# A nanobody at the edge of an oxidase-family protein

The starting design is a 117-residue nanobody set against the strands and neighbouring loops of a pyridoxamine 5'-phosphate oxidase N-terminal domain-containing protein. All structures and binding changes described here are computed, and none is measured in the laboratory.

Target sequence: MATHSTDPGAPDPRYLSFWRERHLCTLTTLRPDGSPHVVPVGVTYDPGARLARVIASRSSRKVRHVLAAGPEGARVAVCQVDGPRWATLEGRAFVRDDPERVAEAVRRYAERYGRTPGPNPARVVVEIELTRAMGSRIR

Starting nanobody, numbered sequentially along the chain: QVQLQESGGGLVQPGGSLRLSCAASGFTFSRNSMRWYRQAPGEEREFVAFINWNGSNTNYADSVKGRFTISRDNGKNTLYLQMNSLKPEDTAVYFCVADVINQGESWGQGTQVTVSS

Here is the predicted structure of the unmutated complex.
């Protein structure tokens, strides 16, 4: 099965449609020692801003790993799979906690997954500045 | 072929200022995030600053925050680093780095900055 690349800022339409379907994704972050940490997450993909977003609690391990990478941003990947179809977005992640960015991330999450997350005063958003978009050929 | 050419380095007194430039070609500059790194003799490369493709997001190493400003001119395919209040510990070769979409990192050859009385 061949890997296809697309522009994360102007993806192929069917690639983008796959990211709008309701799929749980994995998020890979690196621990301080460089070992991988992989957990299930919801992802929203915003090609116009060249971002992917993951909402999370401030104290979660995935958020701590991103913060530990420092100001250059954490190398991360998000992936979703549905049978023979798969898609991966890669980039550098930063934690944002300003209310406007968190509110936008929650709105986008609700739009993709069909429900609004419950209140969480510790909520932050992991914004992934995208550098690669790849996957199977999505028909 | 990706080409990144830094300029603007030199010798400056402590407290002085320099502006580094990086001319980019061989890729669509306006679509790609850019970074500055530096490397002092015998040390590992150190992150300095990040700017995303349209300039809406920037980040800095703590050691330069408030003193250095990263910027870009997408019309001229040029990345900048304004360095103010320079200290001897800022002495290094400064590298322009591009994260070229779907291709990976590309590095310039570097420009020497020396801060000494």
């Amino acid at each position: 099965m061949a890997t296809h690349s697309t522009d994360p800022g102007a993806p192929d339409p069917r690639y983008l449609s796959f990211w709008r379907e309701r799929h749980l994704c994995t998020l890979t972050t690196l621990r301080p020692d460089g070992s991988p940490h992989v957990v299930p997450v919801g992802v929203t993909y915003d090609p116009g801003a060249r971002l992917a977003r993951v909402i999370a609690s401030r104290s979660s391990r995935k958020v701590r790993h991103v913060l530990a990478a420092g100001p250059e941003g954490a190398r991360v990947a998000v992936c979703q799979v549905d049978g023979p179809r798969w898609a991966t977005l890669e980039g550098r992640a930063f934690v944002r906690d300003d209310p406007e960015r968190v509110a936008e991330a929650v709105r986008r999450y609700a739009e993709r997954y069909g429900r609004t997350p419950g209140p969480n005063p510790a909520r932050v958003v992991v914004e992934i500045e995208l550098t690669r978009a790849m996957g199977s050929r999505i028909r | 072929q990706v080409q990144l050419q830094e300029s603007g380095g030199g010798l400056v007194q402590p407290g002085g200022s320099l502006r580094l430039s990086c001319a980019a070609s061989g890729f669509t500059f306006s679509r790609n995030s850019m970074r500055w790194y530096r490397q002092a003799p015998g040390e590992e490369r150190e992150f300095v600053a990040f700017i995303n493709w349209n300039g809406s997001n920037t980040n800095y190493a703590d050691s330069v925050k408030g003193r250095f400003t990263i910027s870009r001119d997408n019309g001229k395919n040029t990345l900048y680093l304004q360095m103010n209040s320079l200290k001897p510990e800022d002495t290094a070769v400064y590298f322009c780095v591009a994260d070229v979409i779907n291709q990976g990192e590309s590095w310039g050859q570097g420009t020497q900055v020396t801060v000494s009385s």

The binder's CDR1 lies by target D7 and R50, while its CDR2 covers target F94 and E129 and reaches target R101. CDR3 meets the target's N-terminal segment and its strand from T131 to A133. The binder's framework residues Y37 and F47 rest against the target loop bearing P71 and E72.

## CDR1 and the strand face

The first mutant is R31Y/R35Q. In the template, meaning the best design so far, binder R31 forms a salt bridge with target D7 and a backbone hydrogen bond to target R50, whose positive charge is close to its own. Binder R35 lies near target R92, another like charge. We would expect this mutant to bind far more weakly than the template. It finds no reliable pose, and neither substitution can be blamed individually.

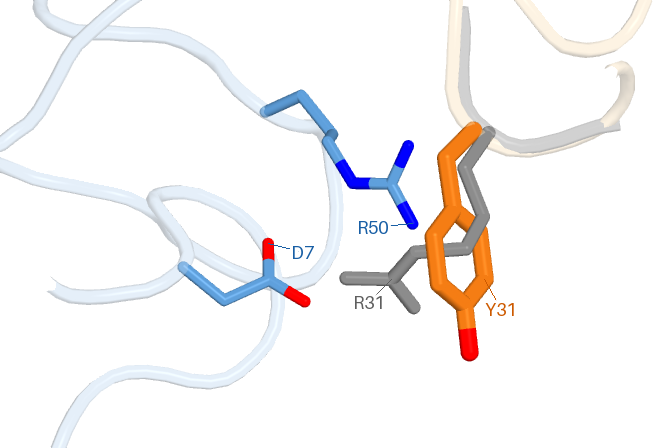
R31Y, overlaid on the template's pose near target D7 and R50, with the old side chain gray, the new one orange and target residues blue. The close-ups each come from a single predicted structure, whose polar contacts are dashed; the text follows the consensus of the predictions, so the two can differ.

F50R replaces a CDR2 ring that rests on target F94 and E129. It is a predicted improvement for binding and enters the template. The arginine keeps the F94 contact, reaches target E72 and forms a salt bridge with E129, although binder N52 and N57 lose their hydrogen bonds to that glutamate. One side chain that both packs and pairs with the charge probably outweighs these losses.

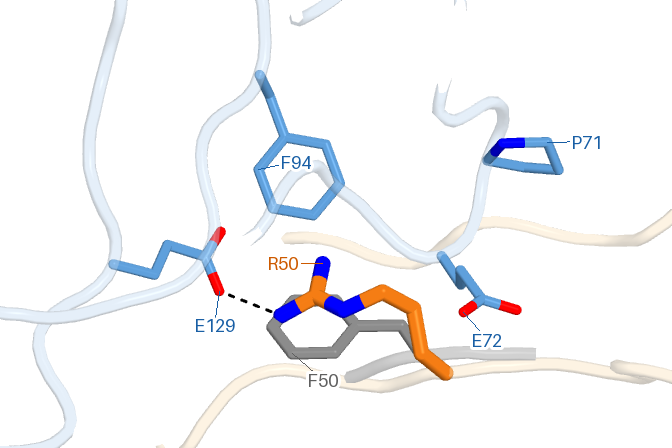
F50R with target P71, E72, F94 and E129.

## The flanks of the site

G104D puts an acid in place of a CDR3 glycine that only grazes target R132. Affinity is estimated to be lower than the template's. The aspartate makes a salt bridge with R132, but binder R50 leaves target E72 and binder N57 loses its hydrogen bond to target R101. The loop may need glycine's flexibility more than an extra ion pair.

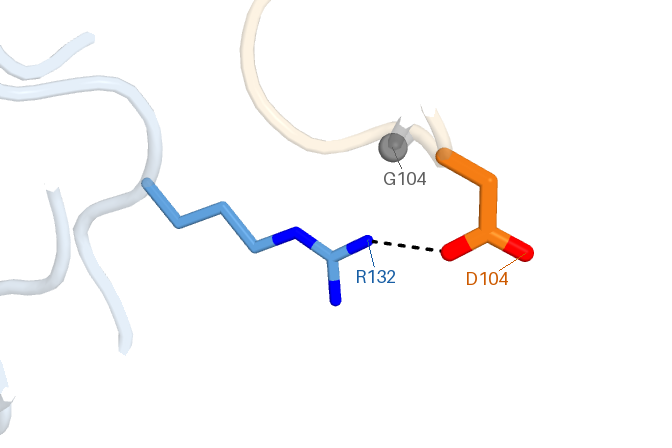
G104D with target R132.

R31T shortens the binder arginine that pairs with target D7 and lies against target R50. According to the prediction, this mutant binds better, and it becomes the template. Threonine gives up the salt bridge but still touches target R50, suggesting that relief from charge repulsion is worth more than the bond to D7.

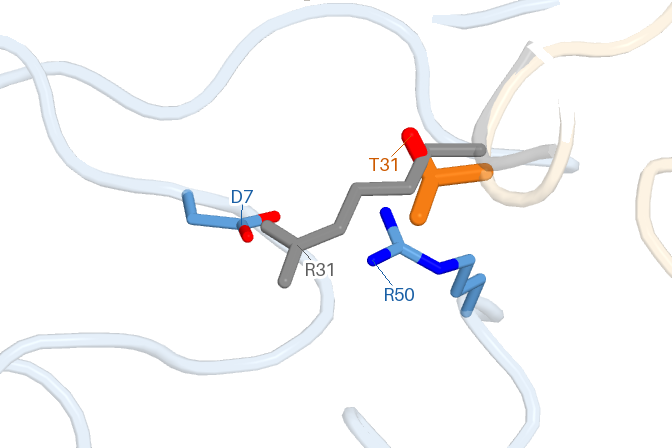
R31T with target D7 and R50.

I101M alters a CDR3 residue nestled against target P8 and T131. We would expect weaker binding than the template's. Methionine retains only the P8 contact, and binder N102 loses a backbone hydrogen bond to target R132. A flexible, unbranched chain may support the loop less well.

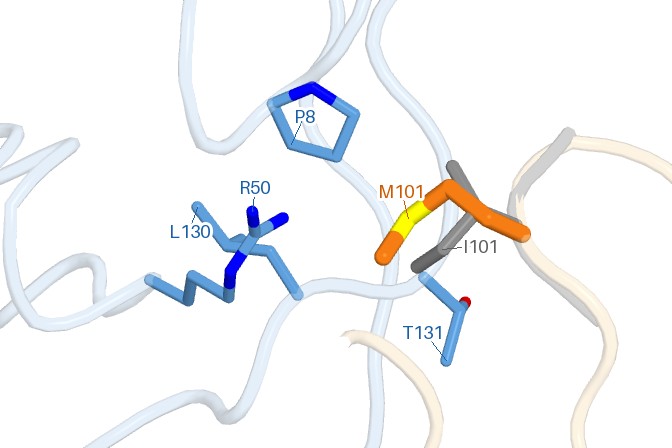
I101M with target P8, R50, L130 and T131.

## Around target E129 and R50

S33N/N57D changes binder S33, which has no persistent contact, and binder N57, which hydrogen-bonds to target R101. Together they are a predicted gain for binding, and both are carried forward. N33 merely brushes target E129, L130 and T131, whereas D57 forms salt bridges with target R96 and R101. These may compensate for its nearness to target E127 and E129 and for lost contacts, including the bridge from binder D99 to target R92. Neither substitution is tested alone, so the credit cannot be divided.

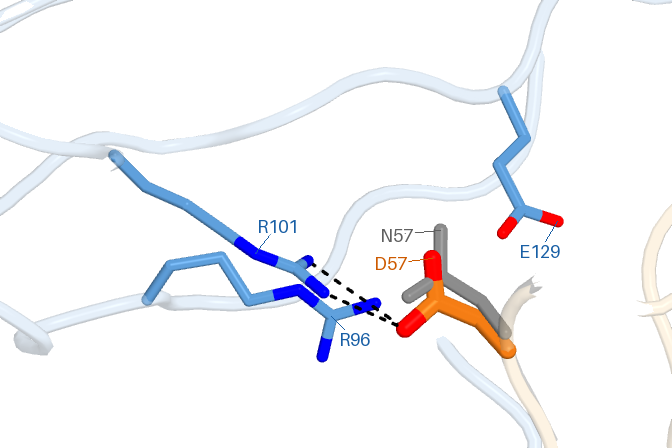
N57D with target R96, R101 and E129.

T31L replaces the binder threonine resting on target R50. The estimated affinity falls far below the template's, and no dependable pose emerges. With no contacts to inspect, one can only suggest that this charged neighbourhood suits a polar side chain better than a purely hydrophobic one.

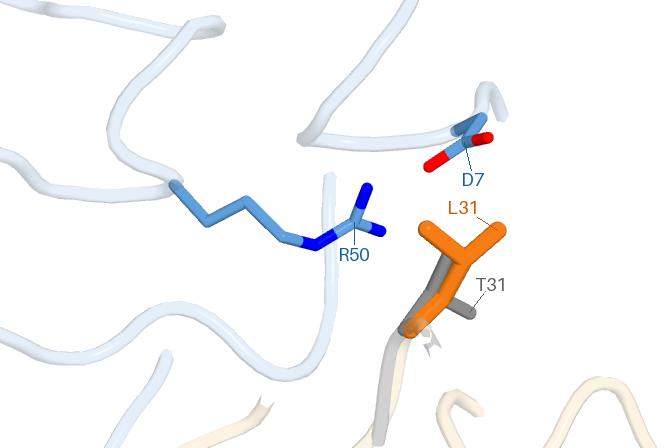
T31L, overlaid on the template's pose near target D7 and R50.

N33Y/R35S alters binder N33, lightly touching target E129 to T131, and binder R35, still near target R92. The prediction has this mutant binding far worse than the template. Its placement on the target is uncertain, so contacts offer no explanation.

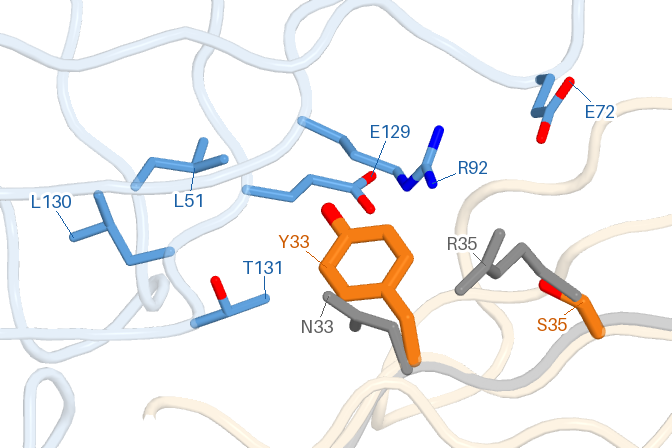
N33Y/R35S, overlaid on the template's pose near target E72, R92, E129 and T131.

N33Y alone replaces the same lightly engaged asparagine and leaves binder R35 in place. We would expect binding weaker than the template's. The tyrosine lies against target E129 and T131 and hydrogen-bonds to the backbone of target R50, new contacts that do not explain the decline. The double mutant's steeper fall implies that R35 contributes something, at least alongside Y33, despite its like-charged neighbour.

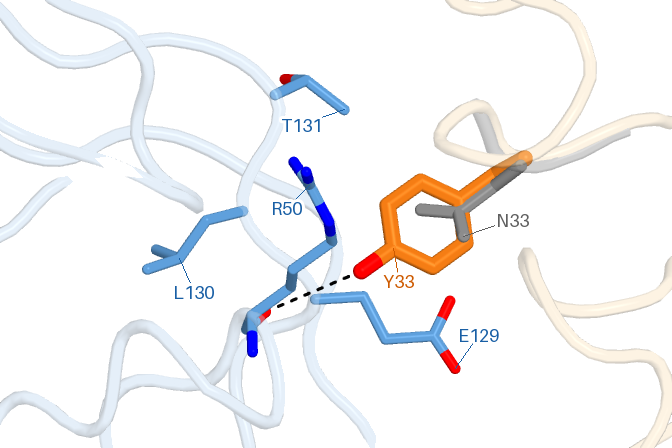
N33Y with target R50, E129, L130 and T131.

N33D gives that asparagine, at the fringe of target E129 to T131, a charge with little change in shape. It is a predicted setback for binding. Binder N59 regains contact with target F94, but the new carboxylate sits near target E129, and repulsion is the likely cost. The template keeps N33.

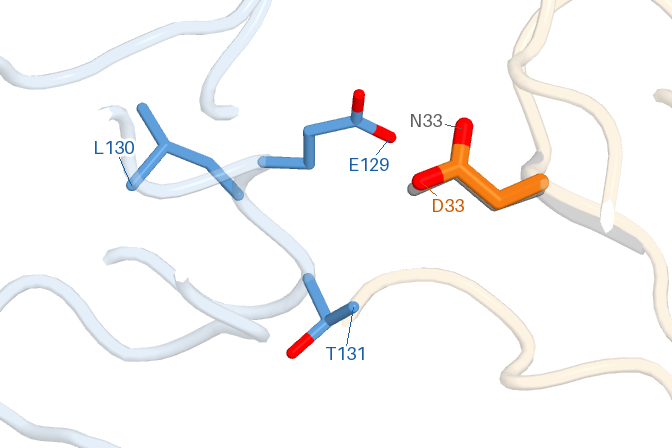
N33D with target E129, L130 and T131.

## CDR3 and the target's last strand

I101V trims one carbon from the binder isoleucine that contacts target P8 and T131. Its affinity is estimated to be close to the template's, and isoleucine stays. Valine touches only P8, as methionine does, so losing T131 cannot by itself explain methionine's result. Branching near the backbone, common to valine and isoleucine, may matter more.

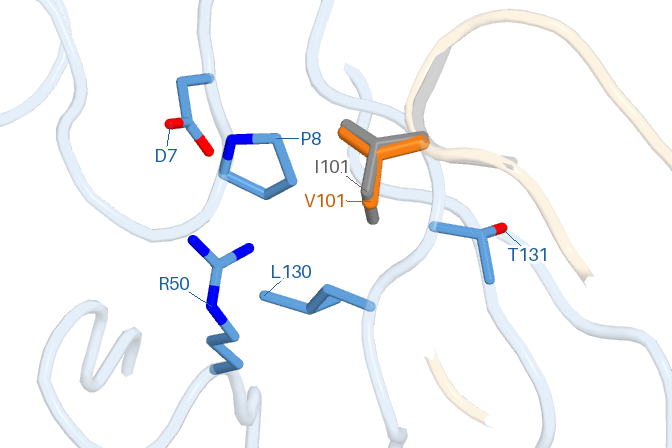
I101V with target D7, P8, R50, L130 and T131.

I101H sets a polar ring in the same place between target P8 and T131. According to the prediction, it binds worse than the template. Both contacts survive, but binder Q103 loses its backbone hydrogen bond to target R132. This too fits a preference for a compact, branched hydrophobic residue that steadies the loop.

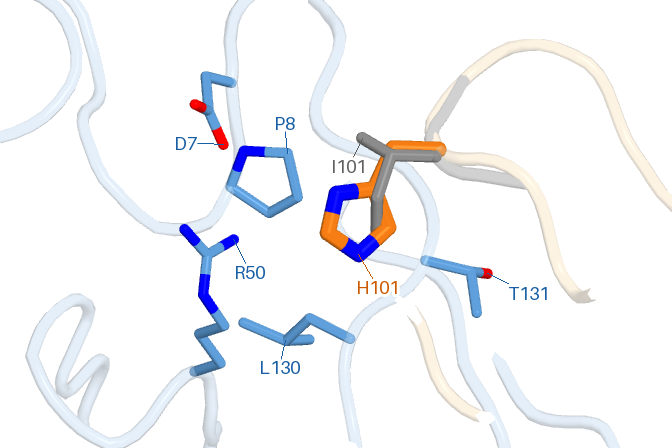
I101H with target D7, P8, R50, L130 and T131.

N102T changes a binder residue that hydrogen-bonds to the backbones of target T6 and A133 and pairs main chain to main chain with target T131. We would expect far weaker binding than the template's. Threonine keeps the T131 pairing and makes a backbone bond to target R132, but the links to T6 and A133 vanish amid other shifts in contacts. Asparagine's amide probably bridges two target segments in a way that the shorter hydroxyl cannot.

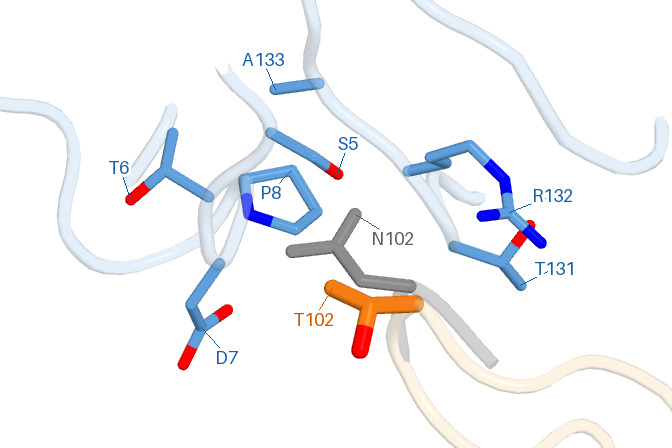
N102T with target S5 to P8 and T131 to A133.

## The CDR2 face and the CDR3 tip

R50K conserves the charge of the binder arginine that lies on target F94, pairs with target E129 and neighbours target R96. It is predicted to be a large setback for binding. Lysine holds no lasting contact with the target. Charge alone appears insufficient: a flat group, such as arginine's guanidinium or the original phenylalanine ring, may be needed against F94.

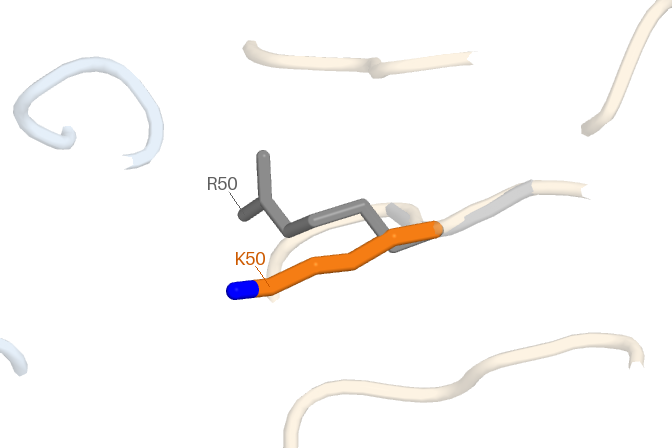
The binder's R50K substitution, with the template overlaid on the mutant's pose.

I101Q/G104Q replaces the binder isoleucine on target P8 and T131 and the glycine skirting target R132. The estimated affinity is far lower than the template's. Q101 keeps P8 and hydrogen-bonds to target R50, while Q104 finds no steady partner. The result agrees with earlier mutants at both positions, but does not show which substitution costs more.

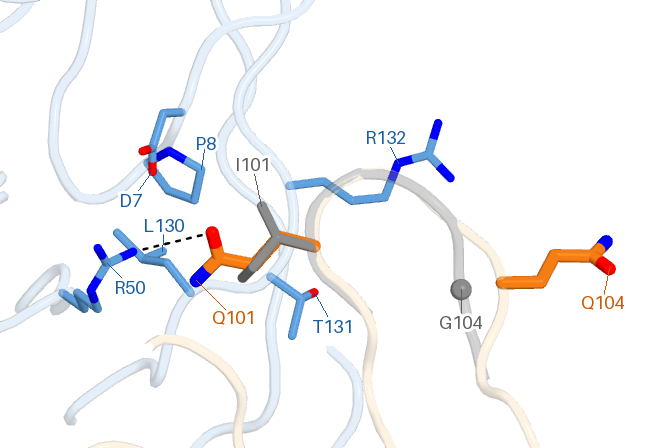
I101Q/G104Q with target D7, P8, R50, L130, T131 and R132.

## The whole interface

The best design carries R31T/S33N/F50R/N57D. It is predicted to bind far better than the starting nanobody, with a confidently modelled interface.

Final sequence: QVQLQESGGGLVQPGGSLRLSCAASGFTFSTNNMRWYRQAPGEEREFVARINWNGSDTNYADSVKGRFTISRDNGKNTLYLQMNSLKPEDTAVYFCVADVINQGESWGQGTQVTVSS

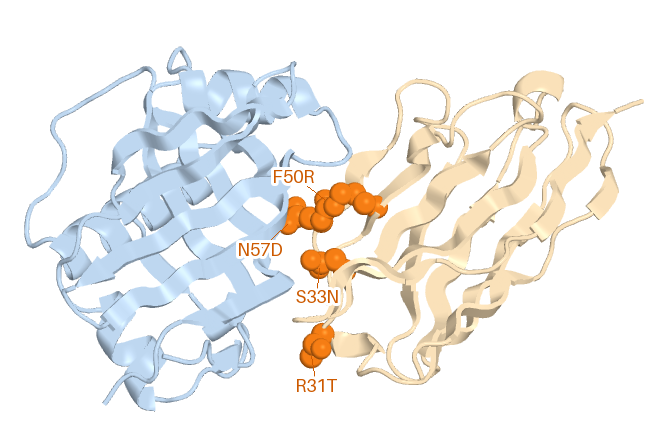
The final complex, with the target pale blue, the binder pale orange and side chains that differ from the start as orange spheres.

The predictions favor arginine at binder position 50, to cover target F94 and pair with E129, and asparagine at 102, to grip the backbone of target T6 and A133. They favor isoleucine or valine at 101 against target P8, and a small polar threonine at 31 beside target R50. Aspartate at 57, facing target R96 and R101, is favored jointly with a neutral asparagine at 33. Binder Y37, F47, W53, N59 and E105 supply further contacts, though none is varied here.

The same predictions argue against lysine at binder position 50, leucine at 31, an acid or tyrosine at 33, methionine or histidine at 101, and threonine at 102. They also support leaving binder R35 and G104 in place. On this target, an added salt bridge or hydrogen bond is no assurance of better predicted binding.